# Recognition of a Xanthomonas XVIPCD domain by a helical minibinder

A lysine stands at the end of a helix in the X-Tfes XVIPCD domain-containing protein of Xanthomonas, offering a partner both a hydrocarbon stem and a charged tip. Around it lies the site addressed here by a 73-residue minibinder.

Target sequence: MGRASDAHSERMSASLAHLAKEHGLERIDHVLLSNQTPRAAAGATVFVVQGEPSNPAHLRASMPTDVAVNTPVEQSMAKLQELDARTLAQAQSQAQERSMAQEEAVKPRSIG

Starting binder: PFSAERAEARRRSILASLRRRYGDSAAYRRESRAFERTFRLLERRRRESGGEEEAEREYLLFLSASEALLRAA

Computed backbone of the complex, before any changes:
Amino acid sequence: MGRASDAHSERMSASLAHLAKEHGLERIDHVLLSNQTPRAAAGATVFVVQGEPSNPAHLRASMPTDVAVNTPVEQSMAKLQELDARTLAQAQSQAQERSMAQEEAVKPRSIG
Amino acid sequence: PFSAERAEARRRSILASLRRRYGDSAAYRRESRAFERTFRLLERRRRESGGEEEAEREYLLFLSASEALLRAA
């Protein structure tokens, strides 16, 4: 974690909750930091994982650590709200498309 | 399904973990207050949504993230 006010770990938790939800995770089983590479300092990227990392069916997502620790909690909450709105809008559009397709399939053709 | 009782137990466990990490210190008080504030915000959002699945998921994900971060530290 960077130099902390009392908000940094809370900011990280909220950022990771948003990241996880955006990528379809239902829970976070592990939080991992990236290893040092020639191109990046150790801990430059943070990962959220559902399932065991050794399981090929595990789910994971990542984001820059500095973004996660510095995004205000309120901003992460707003992003979660935006995800909910997009999901609802997509579901409404899909339901409308299915209703239109079902309506078209059910209506008999005129005898002409 | 969501359980308020389980969520409260997880809240208490997280607070206990913070106390173990920081002791009875200014850091513990600061971290616990910050955690409690966000927990109550998310609980309020869940309650105001009428328990919608997405509001419950974000609340549970926040708890999940907090728990995992304390294990990683």

The binder's third helix ran past that lysine, K21, along target residues S13 and A17 and the loop bearing E26 and I28. Its second helix met target S9, E10 and M77. All structures were computed rather than measured, and each change in binding reflects a model's assessment of the predicted interface. Each variant was made from the best design so far, called the incumbent.

## 1. E58I

Binder E58, on the third helix, lay against target K21 and L80, near the like charge of D84. Introducing E58I was predicted to lower binding, and the starting design stayed. Isoleucine kept only the L80 contact, and binder E54 lost its backbone hydrogen bond to K21. These losses may have outweighed any relief of repulsion.

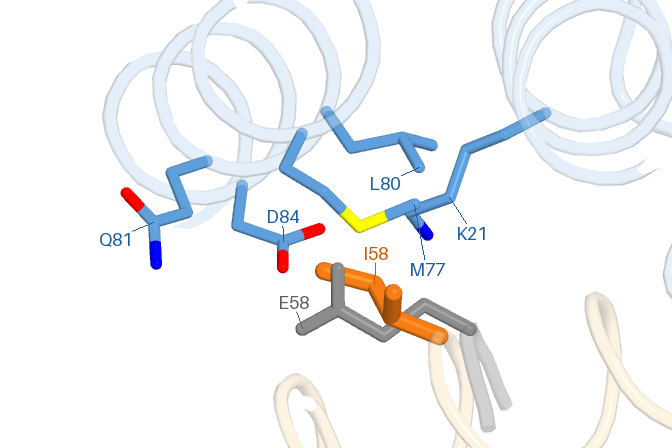
E58I beside target K21, L80 and D84, with the old side chain gray, the new one orange and target residues blue. Only one of the repeated predictions is pictured each time, with dashes for its possible hydrogen bonds; some don't hold up in repeat predictions, and the text doesn't count them.

## 2. R57Y/L61H/L69Y

On the binder's third helix, R57 formed a salt bridge with target E26, L61 nestled among A17, A20, K21, E26 and R27, and L69 touched M12, S13, L16 and V31. With these edits, the modelled complex appeared far less stable than the incumbent. No reliable pose emerged. Rings may have fitted the leucine sites poorly, but no edit could be singled out.

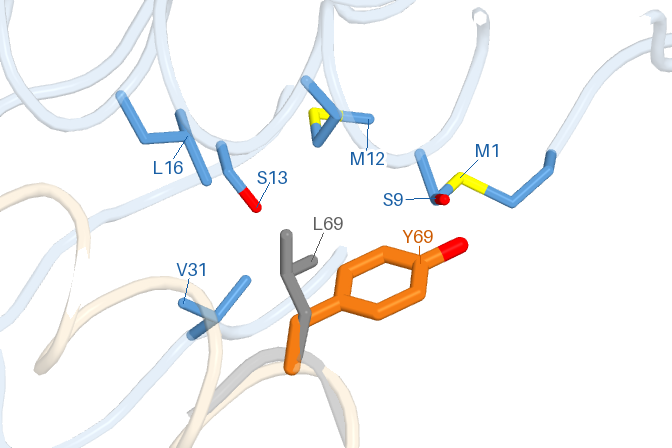
L69Y laid onto the earlier pose, near target M12, S13, L16 and V31.

## 3. R45I/E58Y

Binder R45, on the second helix, hydrogen-bonded to the backbone of target M77 and touched Q81, while binder E58 met K21 and L80. The prediction suggested no real difference in affinity, so neither edit was kept. Isoleucine rested on M77, and tyrosine bonded to the backbone of target A14 while touching A17, H18, K21, M77 and L80. Hydrogen bonds lost at binder positions 45 and 54 may have offset this wider reach.

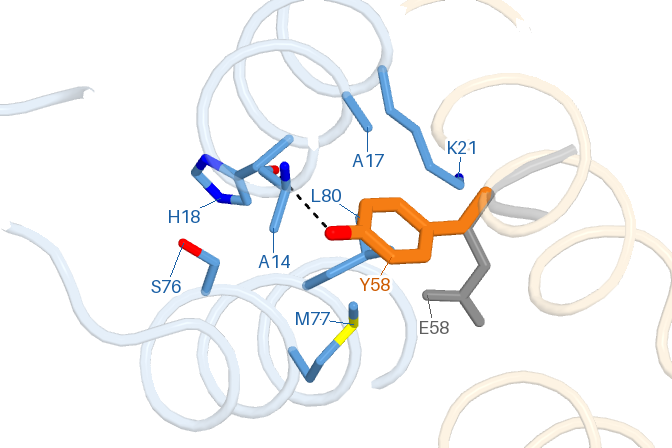
E58Y among target A14, A17, H18, K21, M77 and L80.

## 4. R37N/L61E/S64Y

Binder R37 had no steady partner, L61 occupied the patch beside target K21, and S64 hydrogen-bonded to the backbone of target I28. The variant was computed to bind far more weakly than the incumbent and could not be placed with confidence. A carboxylate on a largely nonpolar patch was one plausible cause, and tyrosine crowding the loop another.

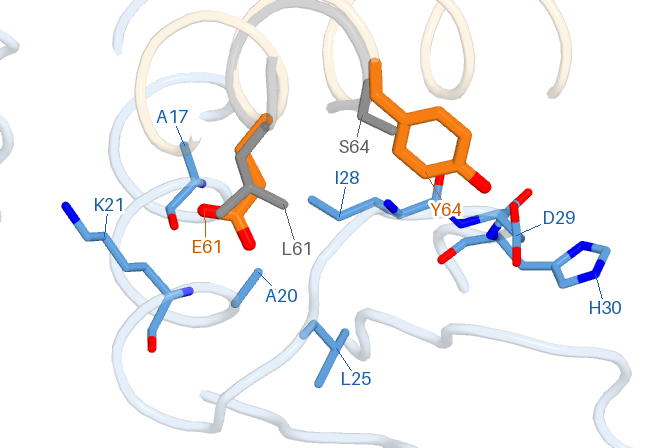
L61E/S64Y laid onto the earlier pose, near target A17, A20, K21 and I28.

## 5. A34G/E54K

Binder A34, on the second helix, touched target E10. Binder E54, on the third, made a salt bridge and a backbone hydrogen bond with target K21 but also lay against acidic D84. The variant was a far stronger predicted binder and became the incumbent. Glycine only grazed E10, and lysine rested on D84, leaving K21. Extra room near E10 or reduced repulsion near D84 could have helped, but the edits were not tested separately.

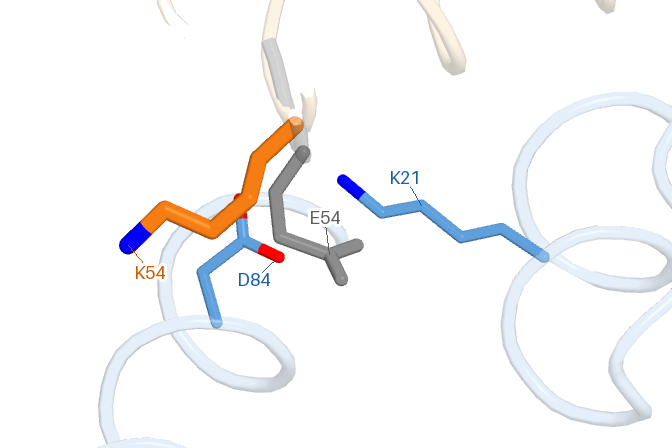
E54K with target K21 and D84.

## 6. L63I

Binder L63, on the third helix, made no lasting contact with the target. Introducing L63I raised predicted binding, and the edit was carried forward. Isoleucine had no steady partner either, but binder F35 gained contact with target S9 and E10, and binder F62 with A14, while binder L69 left L16 and V31. A shift in helix packing was a possible, indirect explanation.

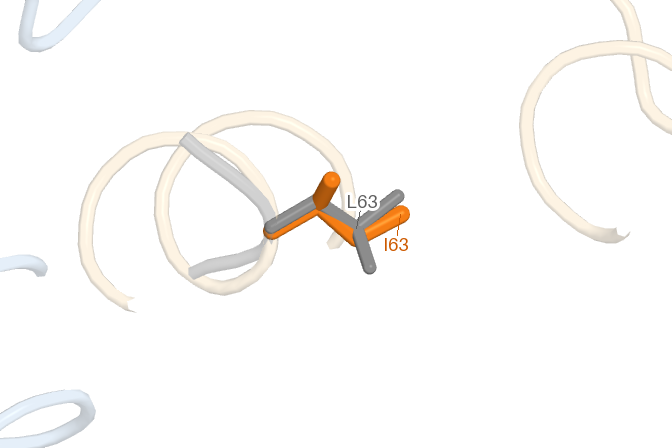
L63I, with no target residue close enough to be drawn.

## 7. E31D/E58A/L61V

Binder E31, on the second helix, hydrogen-bonded to target S9. Binder E58 now formed a salt bridge with target K21, which binder L61 also touched. The modelling pointed to a large loss of affinity and gave no dependable pose. All three side chains had been shortened and may no longer have reached their partners.

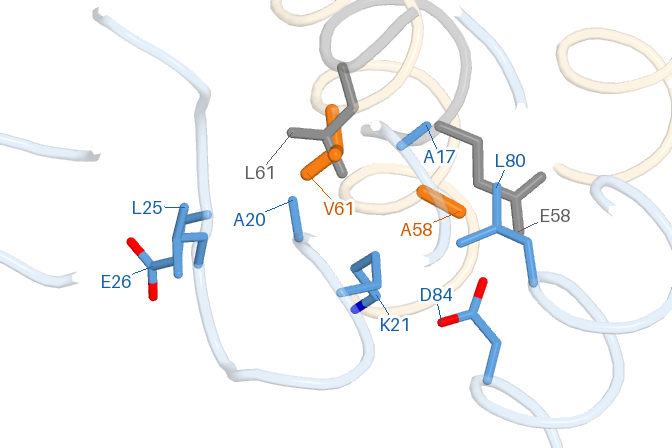
L61V and E58A with target A17, K21, E26, L80 and D84.

## 8. T38I

Binder T38, on the second helix, touched target V73. With isoleucine there, the binder was expected to bind about as strongly as the incumbent, which stayed. The new side chain reached target E10 and M77 as well as V73, but the added contact brought no evident benefit.

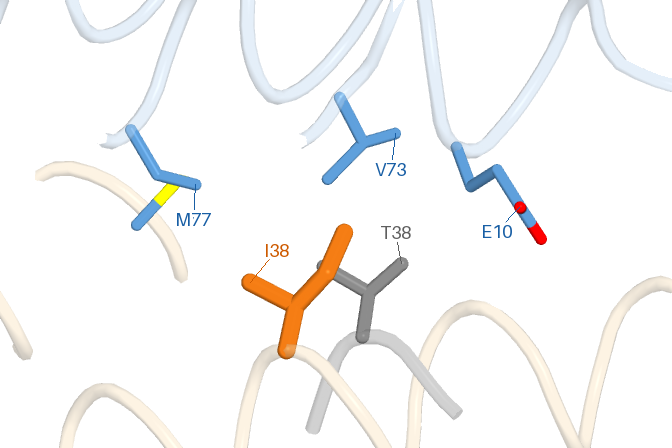
T38I with target E10, V73 and M77.

## 9. S64W/S66N

Both binder serines made hydrogen bonds, S64 to the backbone of target I28 and S66 to target S13. The variant was a far weaker predicted binder than the incumbent. It docked differently, with tryptophan against target S9 and asparagine bonded to the I28 backbone. The original arrangement probably could not accommodate one or both larger side chains.

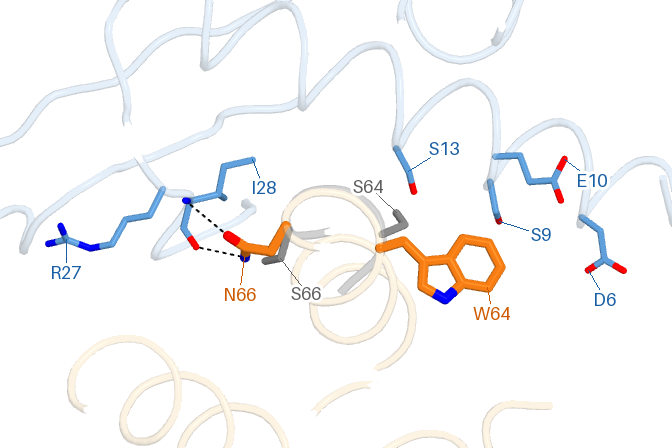
S64W/S66N near target S9, S13 and I28, with the old binder laid onto the new pose.

## 10. G34A/K54E/E58K

Binder G34 grazed target E10, K54 rested on target D84, and E58 paired with target K21. Introducing these edits sharply lowered predicted binding. Binder E54 formed a salt bridge with K21 and binder K58 another with D84, yet as alanine returned to E10, binder F35 lost S9 and E10. The methyl group may have displaced the second helix, although the charge swaps could also have contributed.

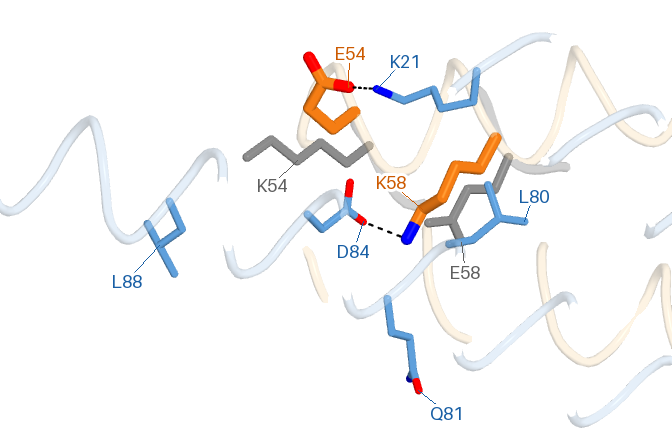
E58K and K54E with target K21, L80, Q81 and D84.

## 11. L61Y

Binder L61 lay against target A17, K21, E26 and R27. Carrying L61Y, the modelled complex appeared about as stable as the incumbent, and leucine was retained. Tyrosine covered much the same patch and hydrogen-bonded to the backbone of target L25, while binder E58 lost its salt bridge. The ring apparently served as an adequate nonpolar substitute.

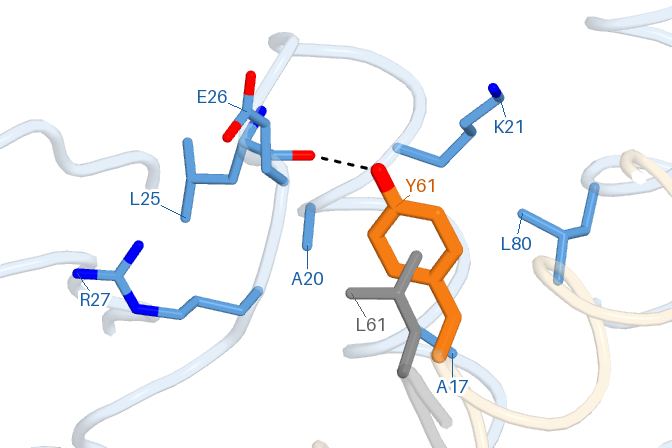
L61Y among target A17, A20, K21, L25 and E26.

## 12. R30M/L42R/A68S

Binder R30 brushed target A7, L42 leaned on target M77, and A68 sat against target H30 and V31. The computed outcome was a large drop in affinity. The binder adopted another pose, with arginine bonded to H30, serine only skimming the target and methionine lacking a steady partner. Making two nonpolar contact residues polar probably undermined the original fit.

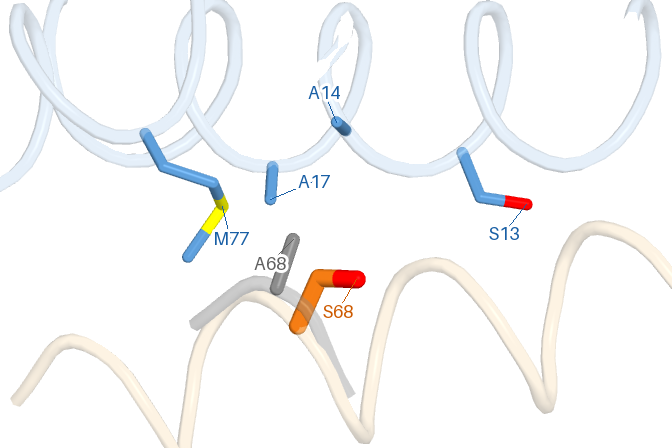
A68S near target S13, A14, A17 and M77, with the old binder laid onto the new pose.

## 13. F35I/A68K

Binder F35 covered target S9 and E10, and binder A68 met H30 and V31. This variant was predicted to bind far more weakly than the incumbent. Isoleucine kept the same partners and lysine added target D29, but binder S64 lost its hydrogen bond to I28. The long lysine may have pushed the helix off the loop, though losing the aromatic ring could also have mattered.

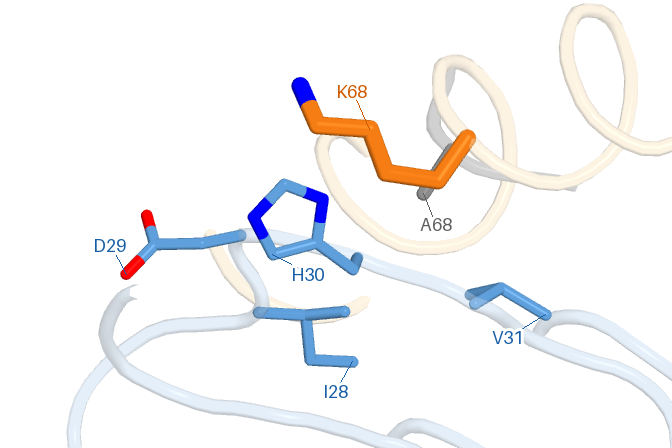
A68K beside target I28, D29, H30 and V31.

## 14. E31W/S64M

Binder E31 and S64 hydrogen-bonded to target S9 and I28, respectively. The variant was essentially no different from the incumbent in predicted binding and was not adopted. Tryptophan lay on target D6 and S9, and methionine on R27. New packing may have compensated for the missing hydrogen bonds.

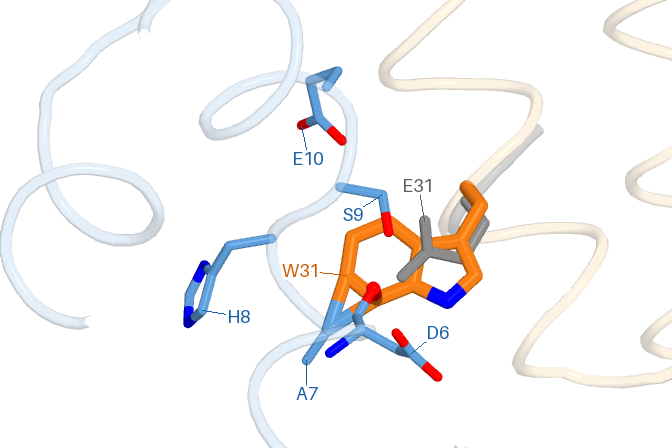
E31W near target D6, S9 and E10.

## 15. E31P/L61F

Binder E31 bonded to both the backbone and side chain of target S9, and binder L61 spanned A17, K21, E26 and R27. Introducing the pair lowered predicted binding. Proline scarcely reached target H8 and E10, phenylalanine kept most of leucine's partners, and binder S64 lost hold of I28. Proline's tendency to disturb helices offered one explanation, but its effect was not isolated.

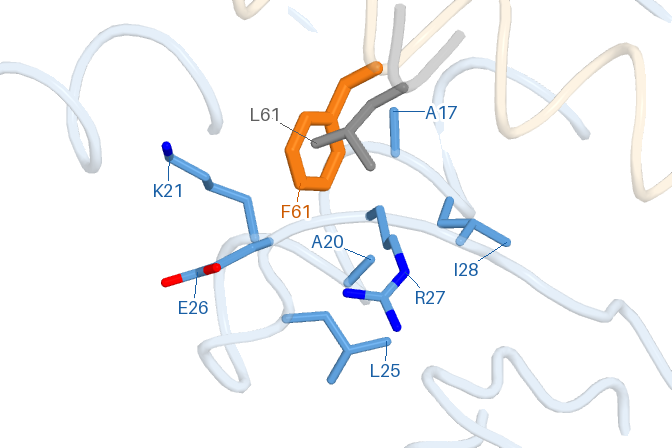
L61F among target A17, A20, K21 and E26.

## 16. L61K

Binder L61 covered target A17 and lay alongside K21 and R27. Carrying lysine instead, the computed complex appeared far less stable than the incumbent, with no trustworthy pose. This lone edit suggested that the patch favored a substantial uncharged side chain. Lysine would have had to shed water beside two basic target residues.

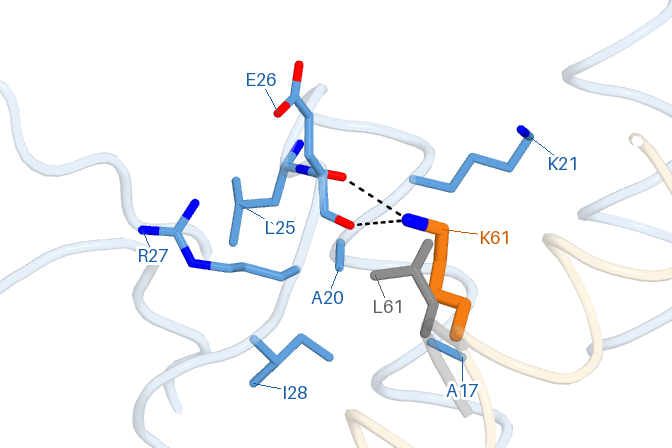
L61K with target A17, A20, K21, E26 and R27.

## 17. A65L

Binder A65, on the third helix, faced target S13. The prediction for A65L was a steep loss of affinity. Leucine touched target S13, L16, A17 and I28, but binder E31 lost its bond to the S9 backbone, and binder F35 left S9 and E10. The added bulk probably acted as a wedge.

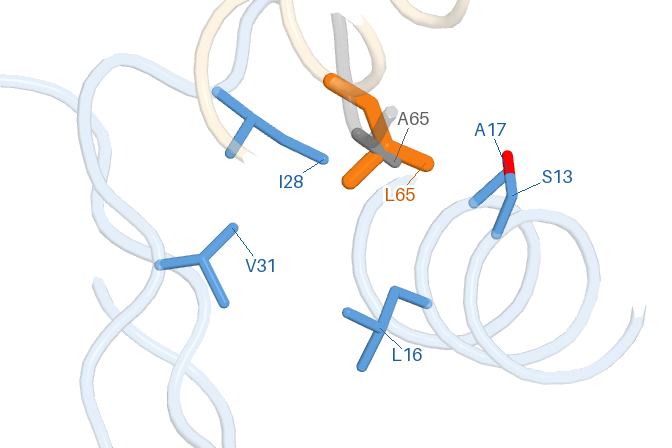
A65L among target S13, L16, A17, I28 and V31.

## 18. T38I/K54E/E58S

Binder T38 touched target V73, K54 rested on target D84, and E58 paired with target K21 while lying near D84. The variant was predicted to bind more strongly and became the incumbent. Serine hydrogen-bonded to both K21 and D84, binder E54 regained its salt bridge and backbone bond to K21, and isoleucine spanned target E10, V73 and M77. Since T38I alone had been neutral, the gain likely involved the other edits, perhaps because a hydroxyl can partner either charge.

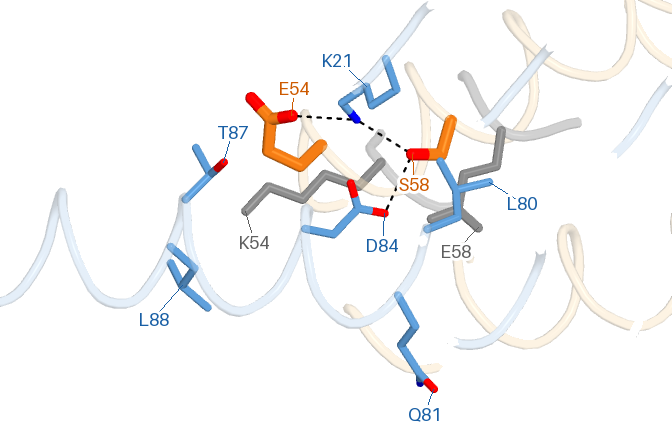
E58S and K54E with target K21, L80, D84 and T87.

## 19. A55S

Binder A55, on the third helix, made only glancing contact with target D84. The A55S variant was about equal to the incumbent in predicted binding and was not kept. Serine likewise just brushed D84, and binder I38 lost contact with M77. The position seemed too peripheral for a hydroxyl to help.

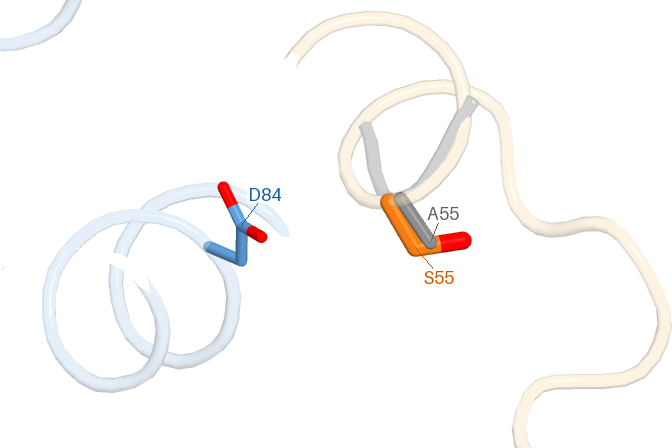
A55S beside target D84.

## The resulting design

The best design was variant 18, which differed from the start by A34G/T38I/E58S/L63I. It was predicted to bind far more strongly than the starting binder, through a confidently modelled interface.

Final binder: PFSAERAEARRRSILASLRRRYGDSAAYRRESRGFERIFRLLERRRRESGGEEEAERSYLLFISASEALLRAA

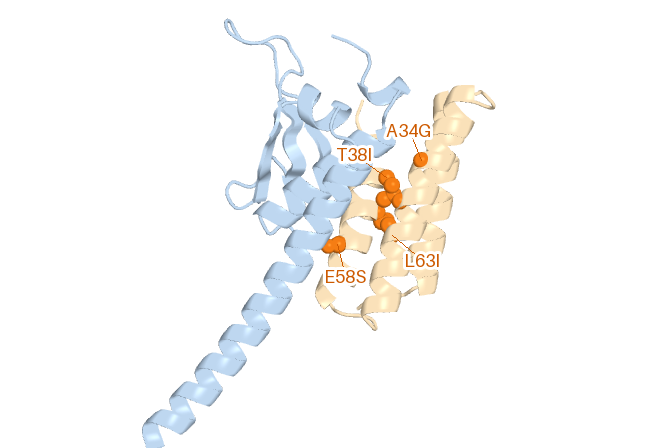
The whole final complex, with the target pale blue, the binder pale orange and side chains that differ from the start as orange spheres.

## What the target wants from a binder

The predictions favored a sizeable uncharged side chain at binder position 61, against target A20, K21 and the adjoining loop. Leucine and tyrosine served, whereas lysine did not. Between target K21 and D84, they favored serine at binder position 58 together with glutamate at 54.

Further along the third helix, small residues were preferred: binder A65 and A68 where the chains came close, and binder S64 and S66 for hydrogen bonds to target I28 and S13. Methionine at 64 was tolerated alongside E31W, and isoleucine at 63 helped without steady target contact.

On the binder's second helix, the best model combined G34 and aromatic F35 near target E10 with nonpolar I38, L41 and L42 around target M77. The predictions argued against leucine at binder position 65 and isoleucine at 58 and, less certainly because the edits came in groups, against proline at 31, large rings at 64, and polar or charged residues at 42 and 68.